# Fitting a Minibinder to a Halarcobacter STAS Domain-Containing Protein

Target sequence: MKSNYLISNNIAIFTLNPEDKHLDDMGVKILQTAKKEFVHSTIFDLALFDVISSEDIAFIEKLVQILKLHNIEVIVCNFNVYSASILFHFVENISFKTELNVQKAMDAIKSNKKK

Starting binder sequence: PREVFEEFHRYLERLARYAKPPYRGEFRRKVRRLREALERGASDEELLEAALEVFNLMADMGPQAREMVRRVREAEAQ

The two are predicted to dock like this:
Amino acid sequence: MKSNYLISNNIAIFTLNPEDKHLDDMGVKILQTAKKEFVHSTIFDLALFDVISSEDIAFIEKLVQILKLHNIEVIVCNFNVYSASILFHFVENISFKTELNVQKAMDAIKSNKKK
Amino acid sequence: PREVFEEFHRYLERLARYAKPPYRGEFRRKVRRLREALERGASDEELLEAALEVFNLMADMGPQAREMVRRVREAEAQ
Repeated sequence: MKSNYLISNNIAIFTLNPEDKHLDDMGVKILQTAKKEFVHSTIFDLALFDVISSEDIAFIEKLVQILKLHNIEVIVCNFNVYSASILFHFVENISFKTELNVQKAMDAIKSNKKK
Repeated sequence: PREVFEEFHRYLERLARYAKPPYRGEFRRKVRRLREALERGASDEELLEAALEVFNLMADMGPQAREMVRRVREAEAQ
């Protein structure tokens, strides 16, 4: 798998690589990593995605669903502005939370824990 | 990309017609923030951030948000 991760403040931050969308076991690998690191909050950083296709969205949604079934929070971030037409897809297919960048996503996770 | 945000804002205003308590006020406030950003010539990054705040609220709204989308589609299909 070409995606990598780091741990910060008990959050696993996955820098997703779009080439991994063809891996059948990507969801298992992401889940195993979250469990090994004992995290219950994750961030999917899309900085490596150039133009986001419907196939890319399906890949991300599948990973989010797997983590949500195991009670692991996911926030997706770093959409680029060249994908602005994706805004309509998000409205029609609301399945995950988003933030502008990693720091905003970390702040949102902190805010939720104080509630 | 400004033109896409303007078209998106118009679509969000149509959705707002079907928003119901307890979310209606917050939904309209977040849509207004996007409109105000467009009016002052905000950056594409600021426009995207405002739009994402609406998406996050709609995620919290759950079935109500899906119903709002359905109602707008239904109205436009006539």

The target is a STAS domain-containing protein from Halarcobacter, possibly just one domain of it. Its site combines a largely hydrophobic helical surface, including Val81, Leu87, Phe88 and Val91, with a loop running from Ile94 to Leu100. The target's Glu92, Lys97 and Lys104 add charges, and the 78-residue binder meets the site with helices 1, 3 and 4.

All structures and binding outcomes here come from computation rather than experiment. Each variant carries mutations in the best binder so far, called the parent sequence.

## Variant 1

Problem: Is predicted binding diminished with serine in place of Glu53?

Solution: No, it is essentially undiminished. Neither side chain makes steady contact with the target from this helix 3 position, so the charge appears dispensable. The parent sequence stays.

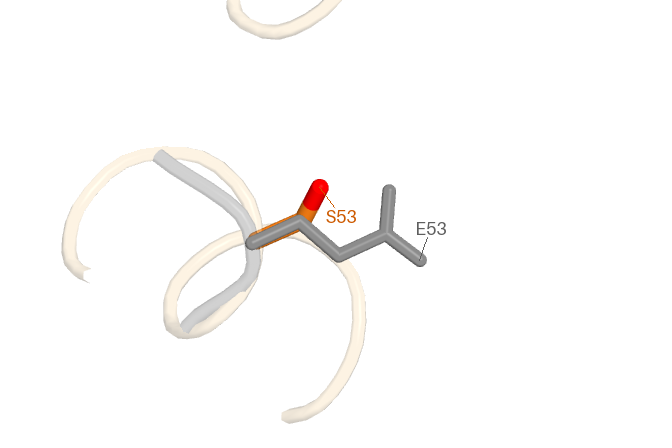
Serine (orange) in place of Glu53 (gray), with no target residue (blue in other close-ups) near enough to draw. Here and below, any dashes link polar atoms that lie close in one sampled model; the text counts only contacts that most of the models share.

## Variant 2

Problem: Does valine in place of Ala59 do anything to binding at all?

Solution: Yes, it greatly strengthens predicted binding. On helix 3, alanine rests against target Lys97, while valine also reaches target Ser95, probably filling the space beside the loop better. The binder shifts, bringing its Leu12 and Val54 onto target Phe88 and moving its Phe5 from target Leu87 to Val81. The mutation is carried forward.

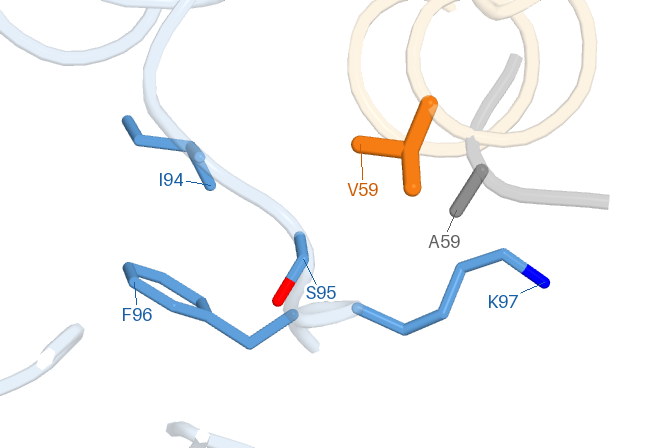
Valine in place of Ala59, beside target Ile94, Ser95, Phe96 and Lys97.

## Variant 3

Problem: What consequence does histidine in place of Asp60 have for binding?

Solution: Predicted binding becomes weaker. Aspartate on helix 3 forms a salt bridge with target Lys97, whereas the mostly neutral histidine finds no steady partner. The binder's Leu52 also leaves target Glu99, and its Val59 leaves target Lys97. Which loss matters, if any, is unclear. Histidine is discarded.

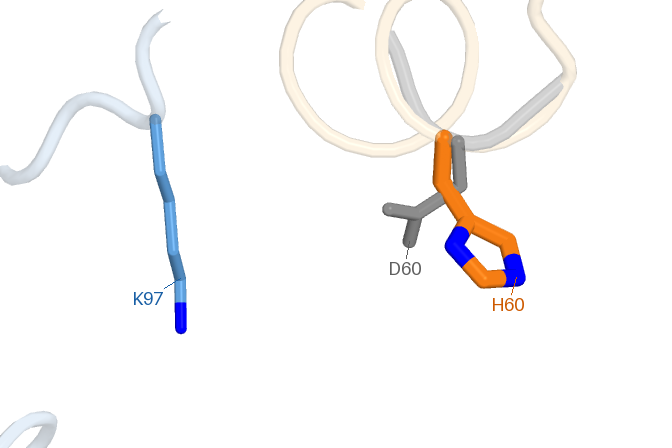
Histidine in place of Asp60, near target Lys97.

## Variant 4

Problem: Does aspartate in place of Glu76 make the association less stable?

Solution: No, computed stability is about the same. This helix 4 mutation shortens the side chain and preserves its charge, and neither version steadily touches the target. The parent sequence is unchanged.

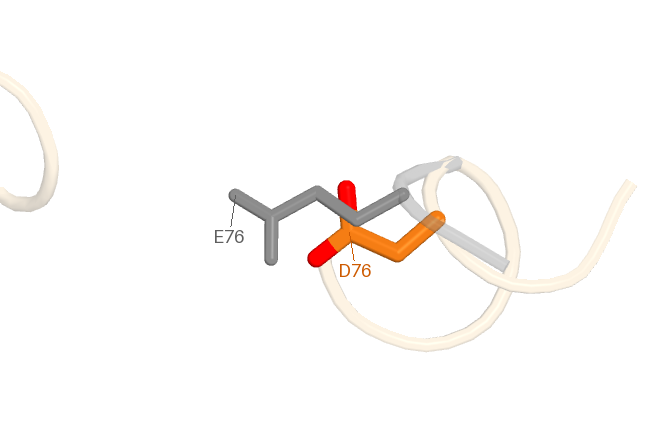
Aspartate in place of Glu76, with no target residue near enough to draw.

## Variant 5

Problem: Is binding diminished with leucine in place of Phe8, alanine in place of Leu48 and glutamate in place of Leu52?

Solution: Yes, predicted binding is greatly diminished. In the parent sequence, which stays, these residues meet target Phe88, Leu100 and Glu99, respectively. The variant cannot be placed reliably on the target. Lost hydrophobic bulk and repulsion from target Glu99 are plausible causes, but cannot be separated.

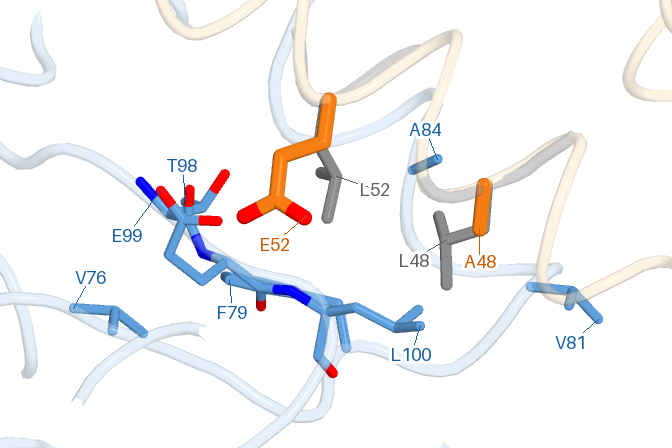
Alanine in place of Leu48 and glutamate in place of Leu52, overlaid on the parent's pose near target Val81, Thr98, Glu99 and Leu100.

## Variant 6

Problem: Does tryptophan in place of Glu45 do anything to binding at all?

Solution: Yes, it weakens modelled binding. Both side chains touch target Leu100 from helix 3, so the large ring adds no partner. Meanwhile the binder's Val4 loses target Tyr82, and its Leu12 and Val54 lose target Phe88, suggesting that the bulk disturbs the fit elsewhere. Glu45 stays.

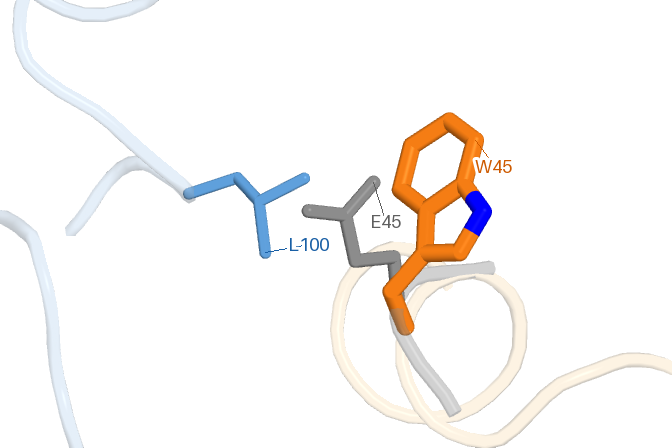
Tryptophan in place of Glu45, beside target Leu100.

## Variant 7

Problem: What consequence do methionine in place of Val4, alanine in place of Arg24 and isoleucine in place of Val69 have for binding?

Solution: Predicted binding becomes stronger. On helix 1, the longer Met4 keeps target Tyr82 and adds Ser85. On helix 4, Ile69 lies against target Glu92, where valine only grazed target Val91. Position 24 on helix 2 has no steady contact either way. Better packing may explain the gain, though no mutation is tested alone. All three are carried forward.

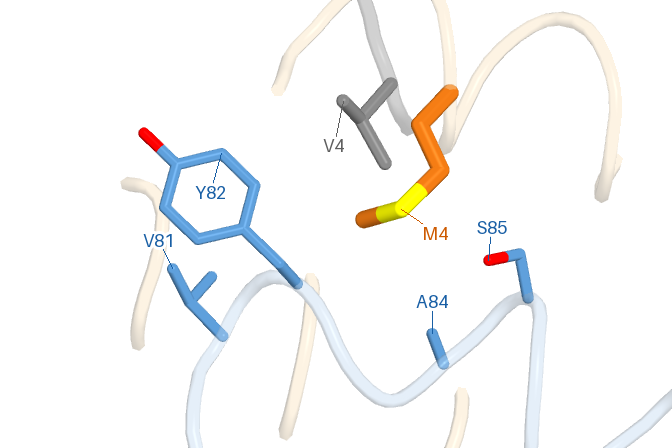
Methionine in place of Val4, near target Val81, Tyr82, Ala84 and Ser85.

## Variant 8

Problem: Do tryptophan in place of Met4, leucine in place of Phe5 and glutamate in place of Arg66 make the association less stable?

Solution: Yes, it is predicted to become less stable. Trp4 trades target Tyr82 for Ala84 and Phe88, while Leu5 gives up target Val81 and Ala84. On helix 4, Glu66 loses arginine's contact with target Glu92, perhaps through charge repulsion. The binder's Asn56 also loses a hydrogen bond to target Thr98. The parent sequence stays.

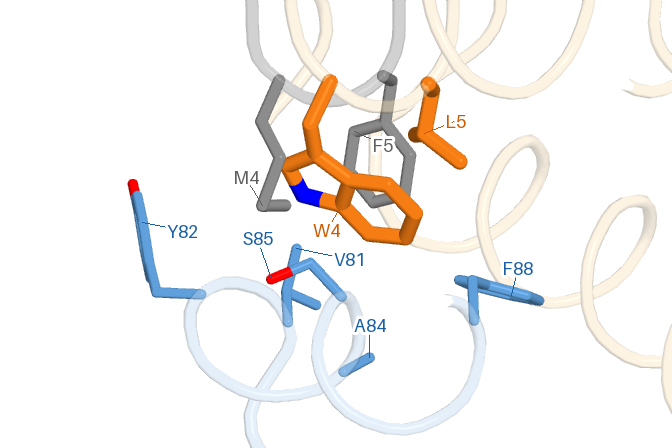
Tryptophan in place of Met4 and leucine in place of Phe5, near target Val81, Tyr82, Ala84, Ser85 and Phe88.

## Variant 9

Problem: Is binding diminished with leucine in place of Phe5, tyrosine in place of Phe55 and methionine in place of Arg66?

Solution: Yes, computed binding is greatly diminished. On helix 3, Tyr55 retains target Leu87, Phe88 and Val91 and hydrogen-bonds to the target's Phe96 backbone, while Met66 adds target Val91. However, Leu5 only brushes target Val81, and the binder's Leu52, Val59 and Ile69 lose target Thr98, Ser95 and Glu92, respectively. The losses seem to outweigh the gains, and nothing is kept.

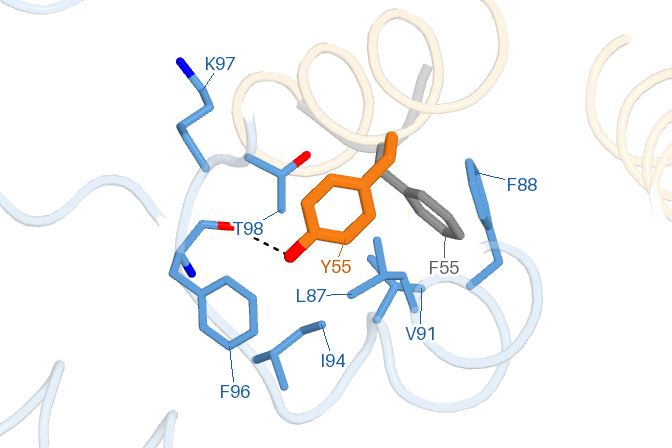
Tyrosine in place of Phe55, among target Leu87, Phe88, Val91 and Phe96.

## Variant 10

Problem: Do valine in place of Phe5, leucine in place of Phe55 and lysine in place of Ile69 do anything to binding at all?

Solution: Yes, they weaken predicted binding. Leu55 keeps the ring's hydrophobic partners, and Lys69 adds a hydrogen bond to the target's His89 backbone. But the short Val5 loses target Val81 and Ala84, Asn56 loses packing and a hydrogen bond with target Thr98, and Val59 leaves target Lys97. A looser fit along the loop may contribute. The parent sequence stays.

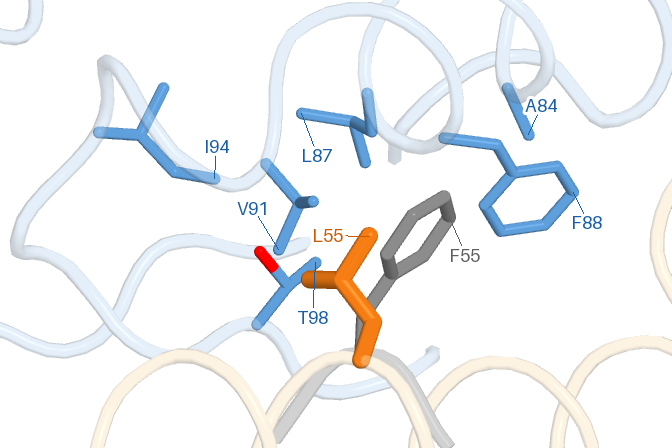
Leucine in place of Phe55, among target Leu87, Phe88 and Val91.

## Variant 11

Problem: What consequence do glutamine in place of Leu48, serine in place of Asn56 and lysine in place of Ile69 have for binding?

Solution: Predicted binding becomes much weaker, and no reliable bound arrangement emerges. Polar glutamine probably suits target Val81 and Leu100 less well than leucine, and serine may be too short to reproduce asparagine's hydrogen bonds with target Thr98. Lysine's share, beside target Glu92, is unknown. All three are discarded.

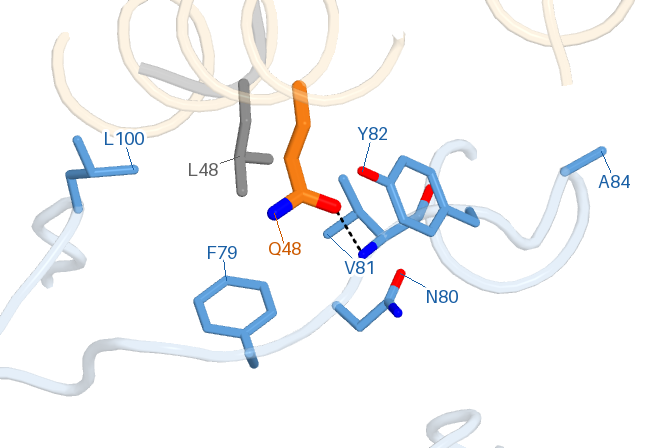
Glutamine in place of Leu48, near target Phe79, Val81 and Leu100.

## Variant 12

Problem: Does alanine in place of Val59 make the association less stable?

Solution: Yes, the modelled association becomes far less stable. Valine sits against target Ser95 and Lys97, whereas alanine's methyl group merely skims target Phe96 and Lys97. This reversal of variant 2 supports the value of a branched side chain against the loop. Val59 stays.

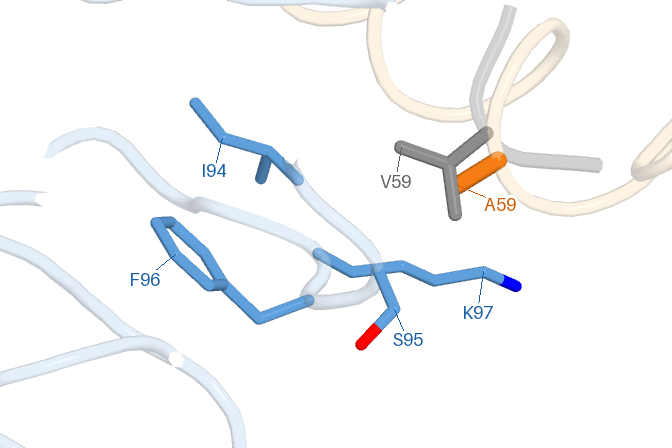
Alanine in place of Val59, beside target Ile94, Ser95, Phe96 and Lys97.

## Variant 13

Problem: Is binding diminished with lysine in place of Asp60?

Solution: No, predicted binding is enhanced. The salt bridge to target Lys97 disappears, and Lys60 has no steady partner. The same neighbouring contacts vanish as with histidine, although here the binder's Glu49 gains target Leu100. The contacts do not clearly explain the opposite outcomes, but the bridge appears dispensable. Lys60 joins the parent sequence.

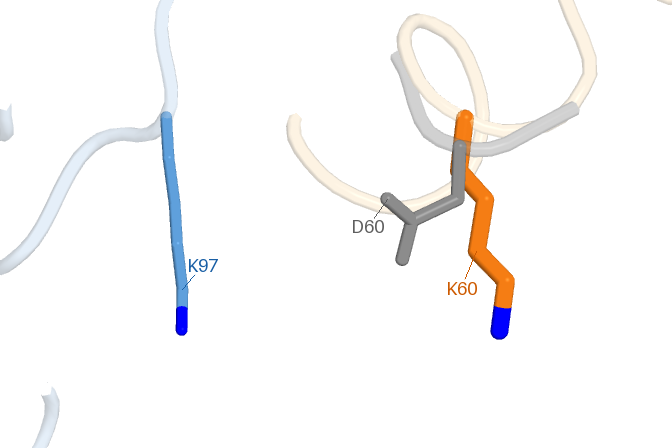
Lysine in place of Asp60, near target Lys97.

## Variant 14

Problem: Do threonine in place of Glu45, arginine in place of Phe55 and valine in place of Ile69 do anything to binding at all?

Solution: Yes, they greatly weaken computed binding. Thr45 and Val69 retain target Leu100 and Glu92, respectively. Arg55 hydrogen-bonds to target Ile94, Phe96 and Thr98 but loses target Val91, while the binder's Leu12 leaves target Phe88. Burying a charge among hydrophobic residues may cost more than those bonds repay. The variant is dropped.

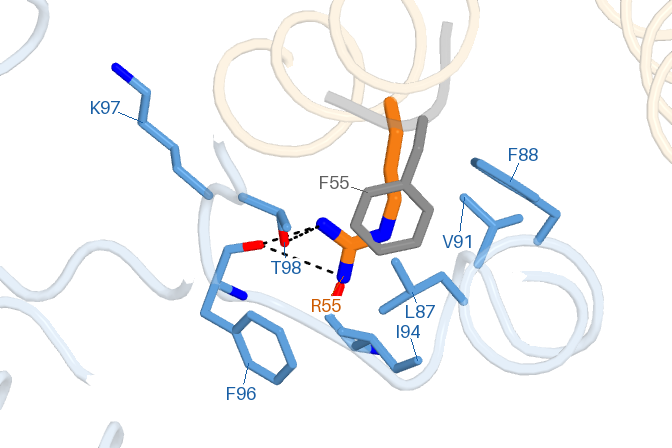
Arginine in place of Phe55, among target Leu87, Phe88, Ile94, Phe96 and Thr98.

## Variant 15

Problem: What consequence do serine in place of Pro1, leucine in place of Phe55 and tyrosine in place of Val59 have for binding?

Solution: Predicted binding becomes much weaker. At the binder's tip, serine loses proline's contacts with target Val81 and Tyr82. Tyr59 spreads along target Ile94 to Lys97, but the binder shifts, and Leu55 meets target Phe90 and Val91 while losing Leu87 and Phe88. Tyrosine may be too bulky here, though its effect is not isolated. The parent sequence stays.

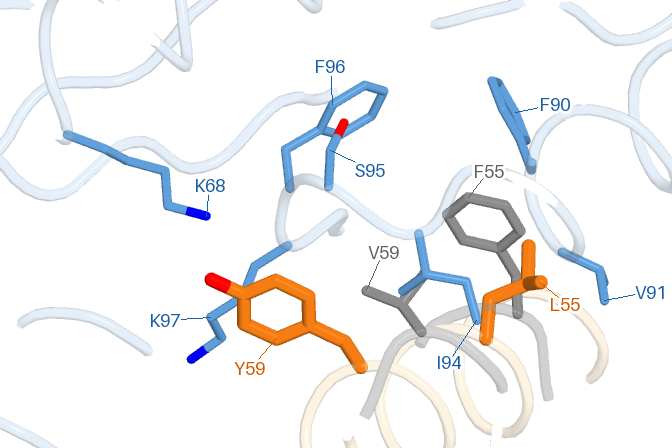
Leucine in place of Phe55 and tyrosine in place of Val59, near target Phe90, Val91 and Ile94 to Lys97.

## Variant 16

Problem: Does alanine in place of Leu12 make the association less stable?

Solution: Yes, computed stability falls sharply. Leucine reaches from helix 1 to target Phe88, and alanine does not. The binder's Ala51 picks up that ring as its Val54 lets go, apparently without compensating. This lone mutation suggests that covering the ring from position 12 matters, and Leu12 stays.

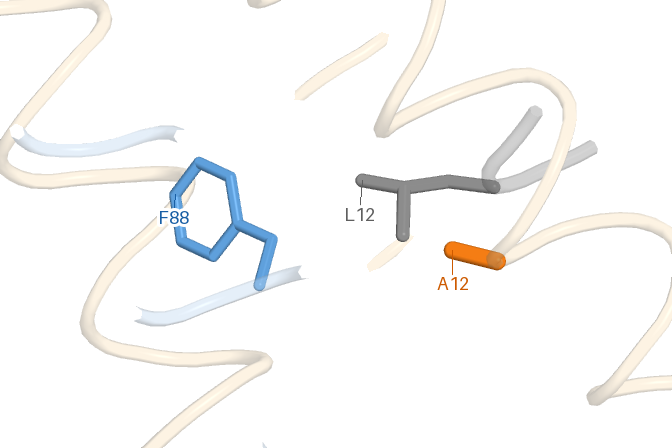
Alanine in place of Leu12, near target Phe88.

## Variant 17

Problem: Is binding diminished with serine in place of Pro1, leucine in place of Met4 and arginine in place of Ile69?

Solution: Yes, predicted binding is greatly diminished. Ser1 loses target Val81 and Tyr82, and Leu4 only grazes them, without methionine's reach to target Ser85. Arg69 forms a salt bridge with target Glu92, but the binder's Arg66 loses that partner. The bridge seems not to offset these losses, so the parent sequence remains.

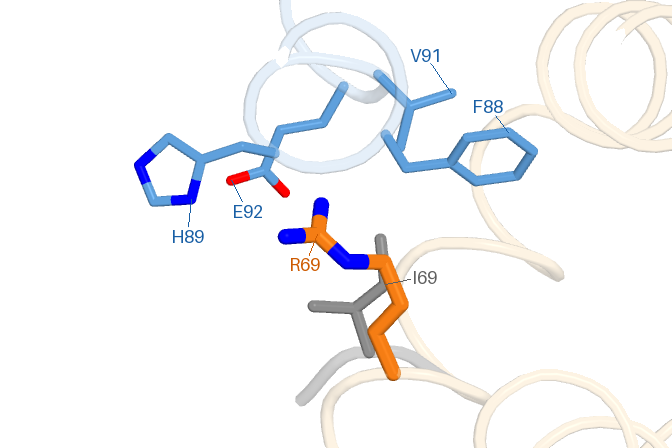
Arginine in place of Ile69, near target Phe88, His89, Val91 and Glu92.

## Variant 18

Problem: Do valine in place of Met4, tyrosine in place of Phe5 and glutamate in place of Leu12 do anything to binding at all?

Solution: Yes, they weaken modelled binding. Tyr5 gains a hydrogen bond to the target's Val81 backbone, but Val4 loses target Tyr82 and Ser85. Glu12 still touches target Phe88, although a carboxylate probably suits that ring less well than leucine. None is kept.

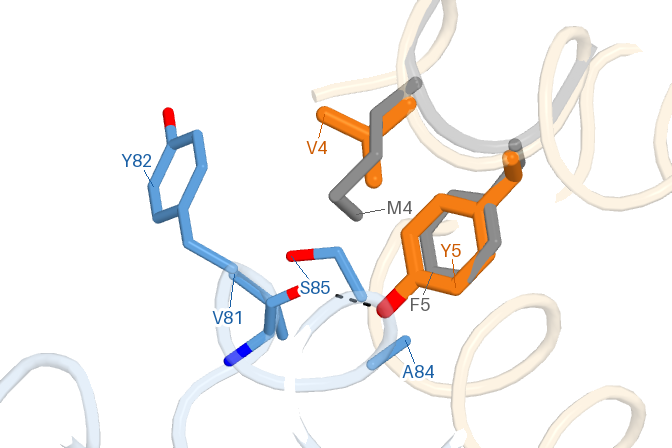
Tyrosine in place of Phe5 and valine in place of Met4, near target Val81, Tyr82, Ala84 and Ser85.

## Variant 19

Problem: What consequence do glycine in place of Tyr11, isoleucine in place of Phe55 and aspartate in place of Lys60 have for binding?

Solution: Predicted binding becomes stronger. Ile55 keeps only target Leu87 among phenylalanine's partners. Gly11 on helix 1 grazes target Phe88, where tyrosine had no steady contact, and Asp60 does not regain its salt bridge. The binder's Met4 adds target Val81, and its Phe8 adds target Ala84 and Ser85. Smaller side chains may let helix 1 settle closer, but no single mutation can be credited. All three are kept.

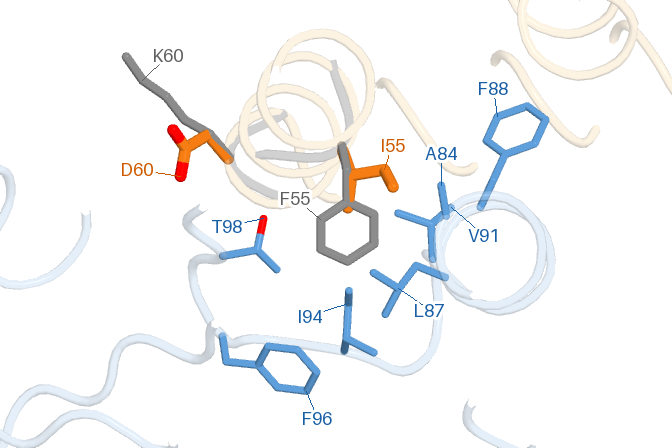
Isoleucine in place of Phe55 and aspartate in place of Lys60, with target Leu87, Phe88, Val91 and Ile94.

## What this target wants from a binder

Variant 19 is the best design overall, with far stronger predicted binding than the start. It differs from the start by Met4, Gly11, Ala24, Ile55, Val59 and Ile69.

Final binder sequence: PREMFEEFHRGLERLARYAKPPYAGEFRRKVRRLREALERGASDEELLEAALEVINLMVDMGPQAREMIRRVREAEAQ

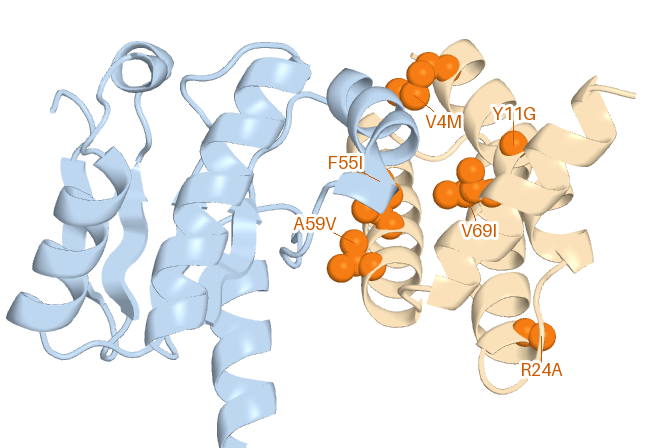
The final complex, with the target pale blue, the binder pale orange and side chains that differ from the start as orange spheres.

The predictions favor hydrophobic coverage of the target's helical surface and a close fit along its loop. The clearest evidence supports leucine at binder position 12, against target Phe88, and valine at 59, against target Ile94 and Ser95. Combined mutations suggest keeping the binder's Pro1, long Met4 and aromatic Phe5 and Phe8 along target Val81 to Phe88, with leucines at 48 and 52 and a nonpolar residue at 55.

Among polar contacts, the favored design keeps Asn56 hydrogen-bonded to target Thr98, Glu49 paired with target Lys104, and Arg66 and Arg73 alongside Ile69 at target Glu92.

The predictions disfavor alanine at binder positions 12 and 59, tryptophan at 45 and histidine at 60. More tentatively, they argue against putting charges into hydrophobic contacts, or giving up packing to gain a hydrogen bond or salt bridge.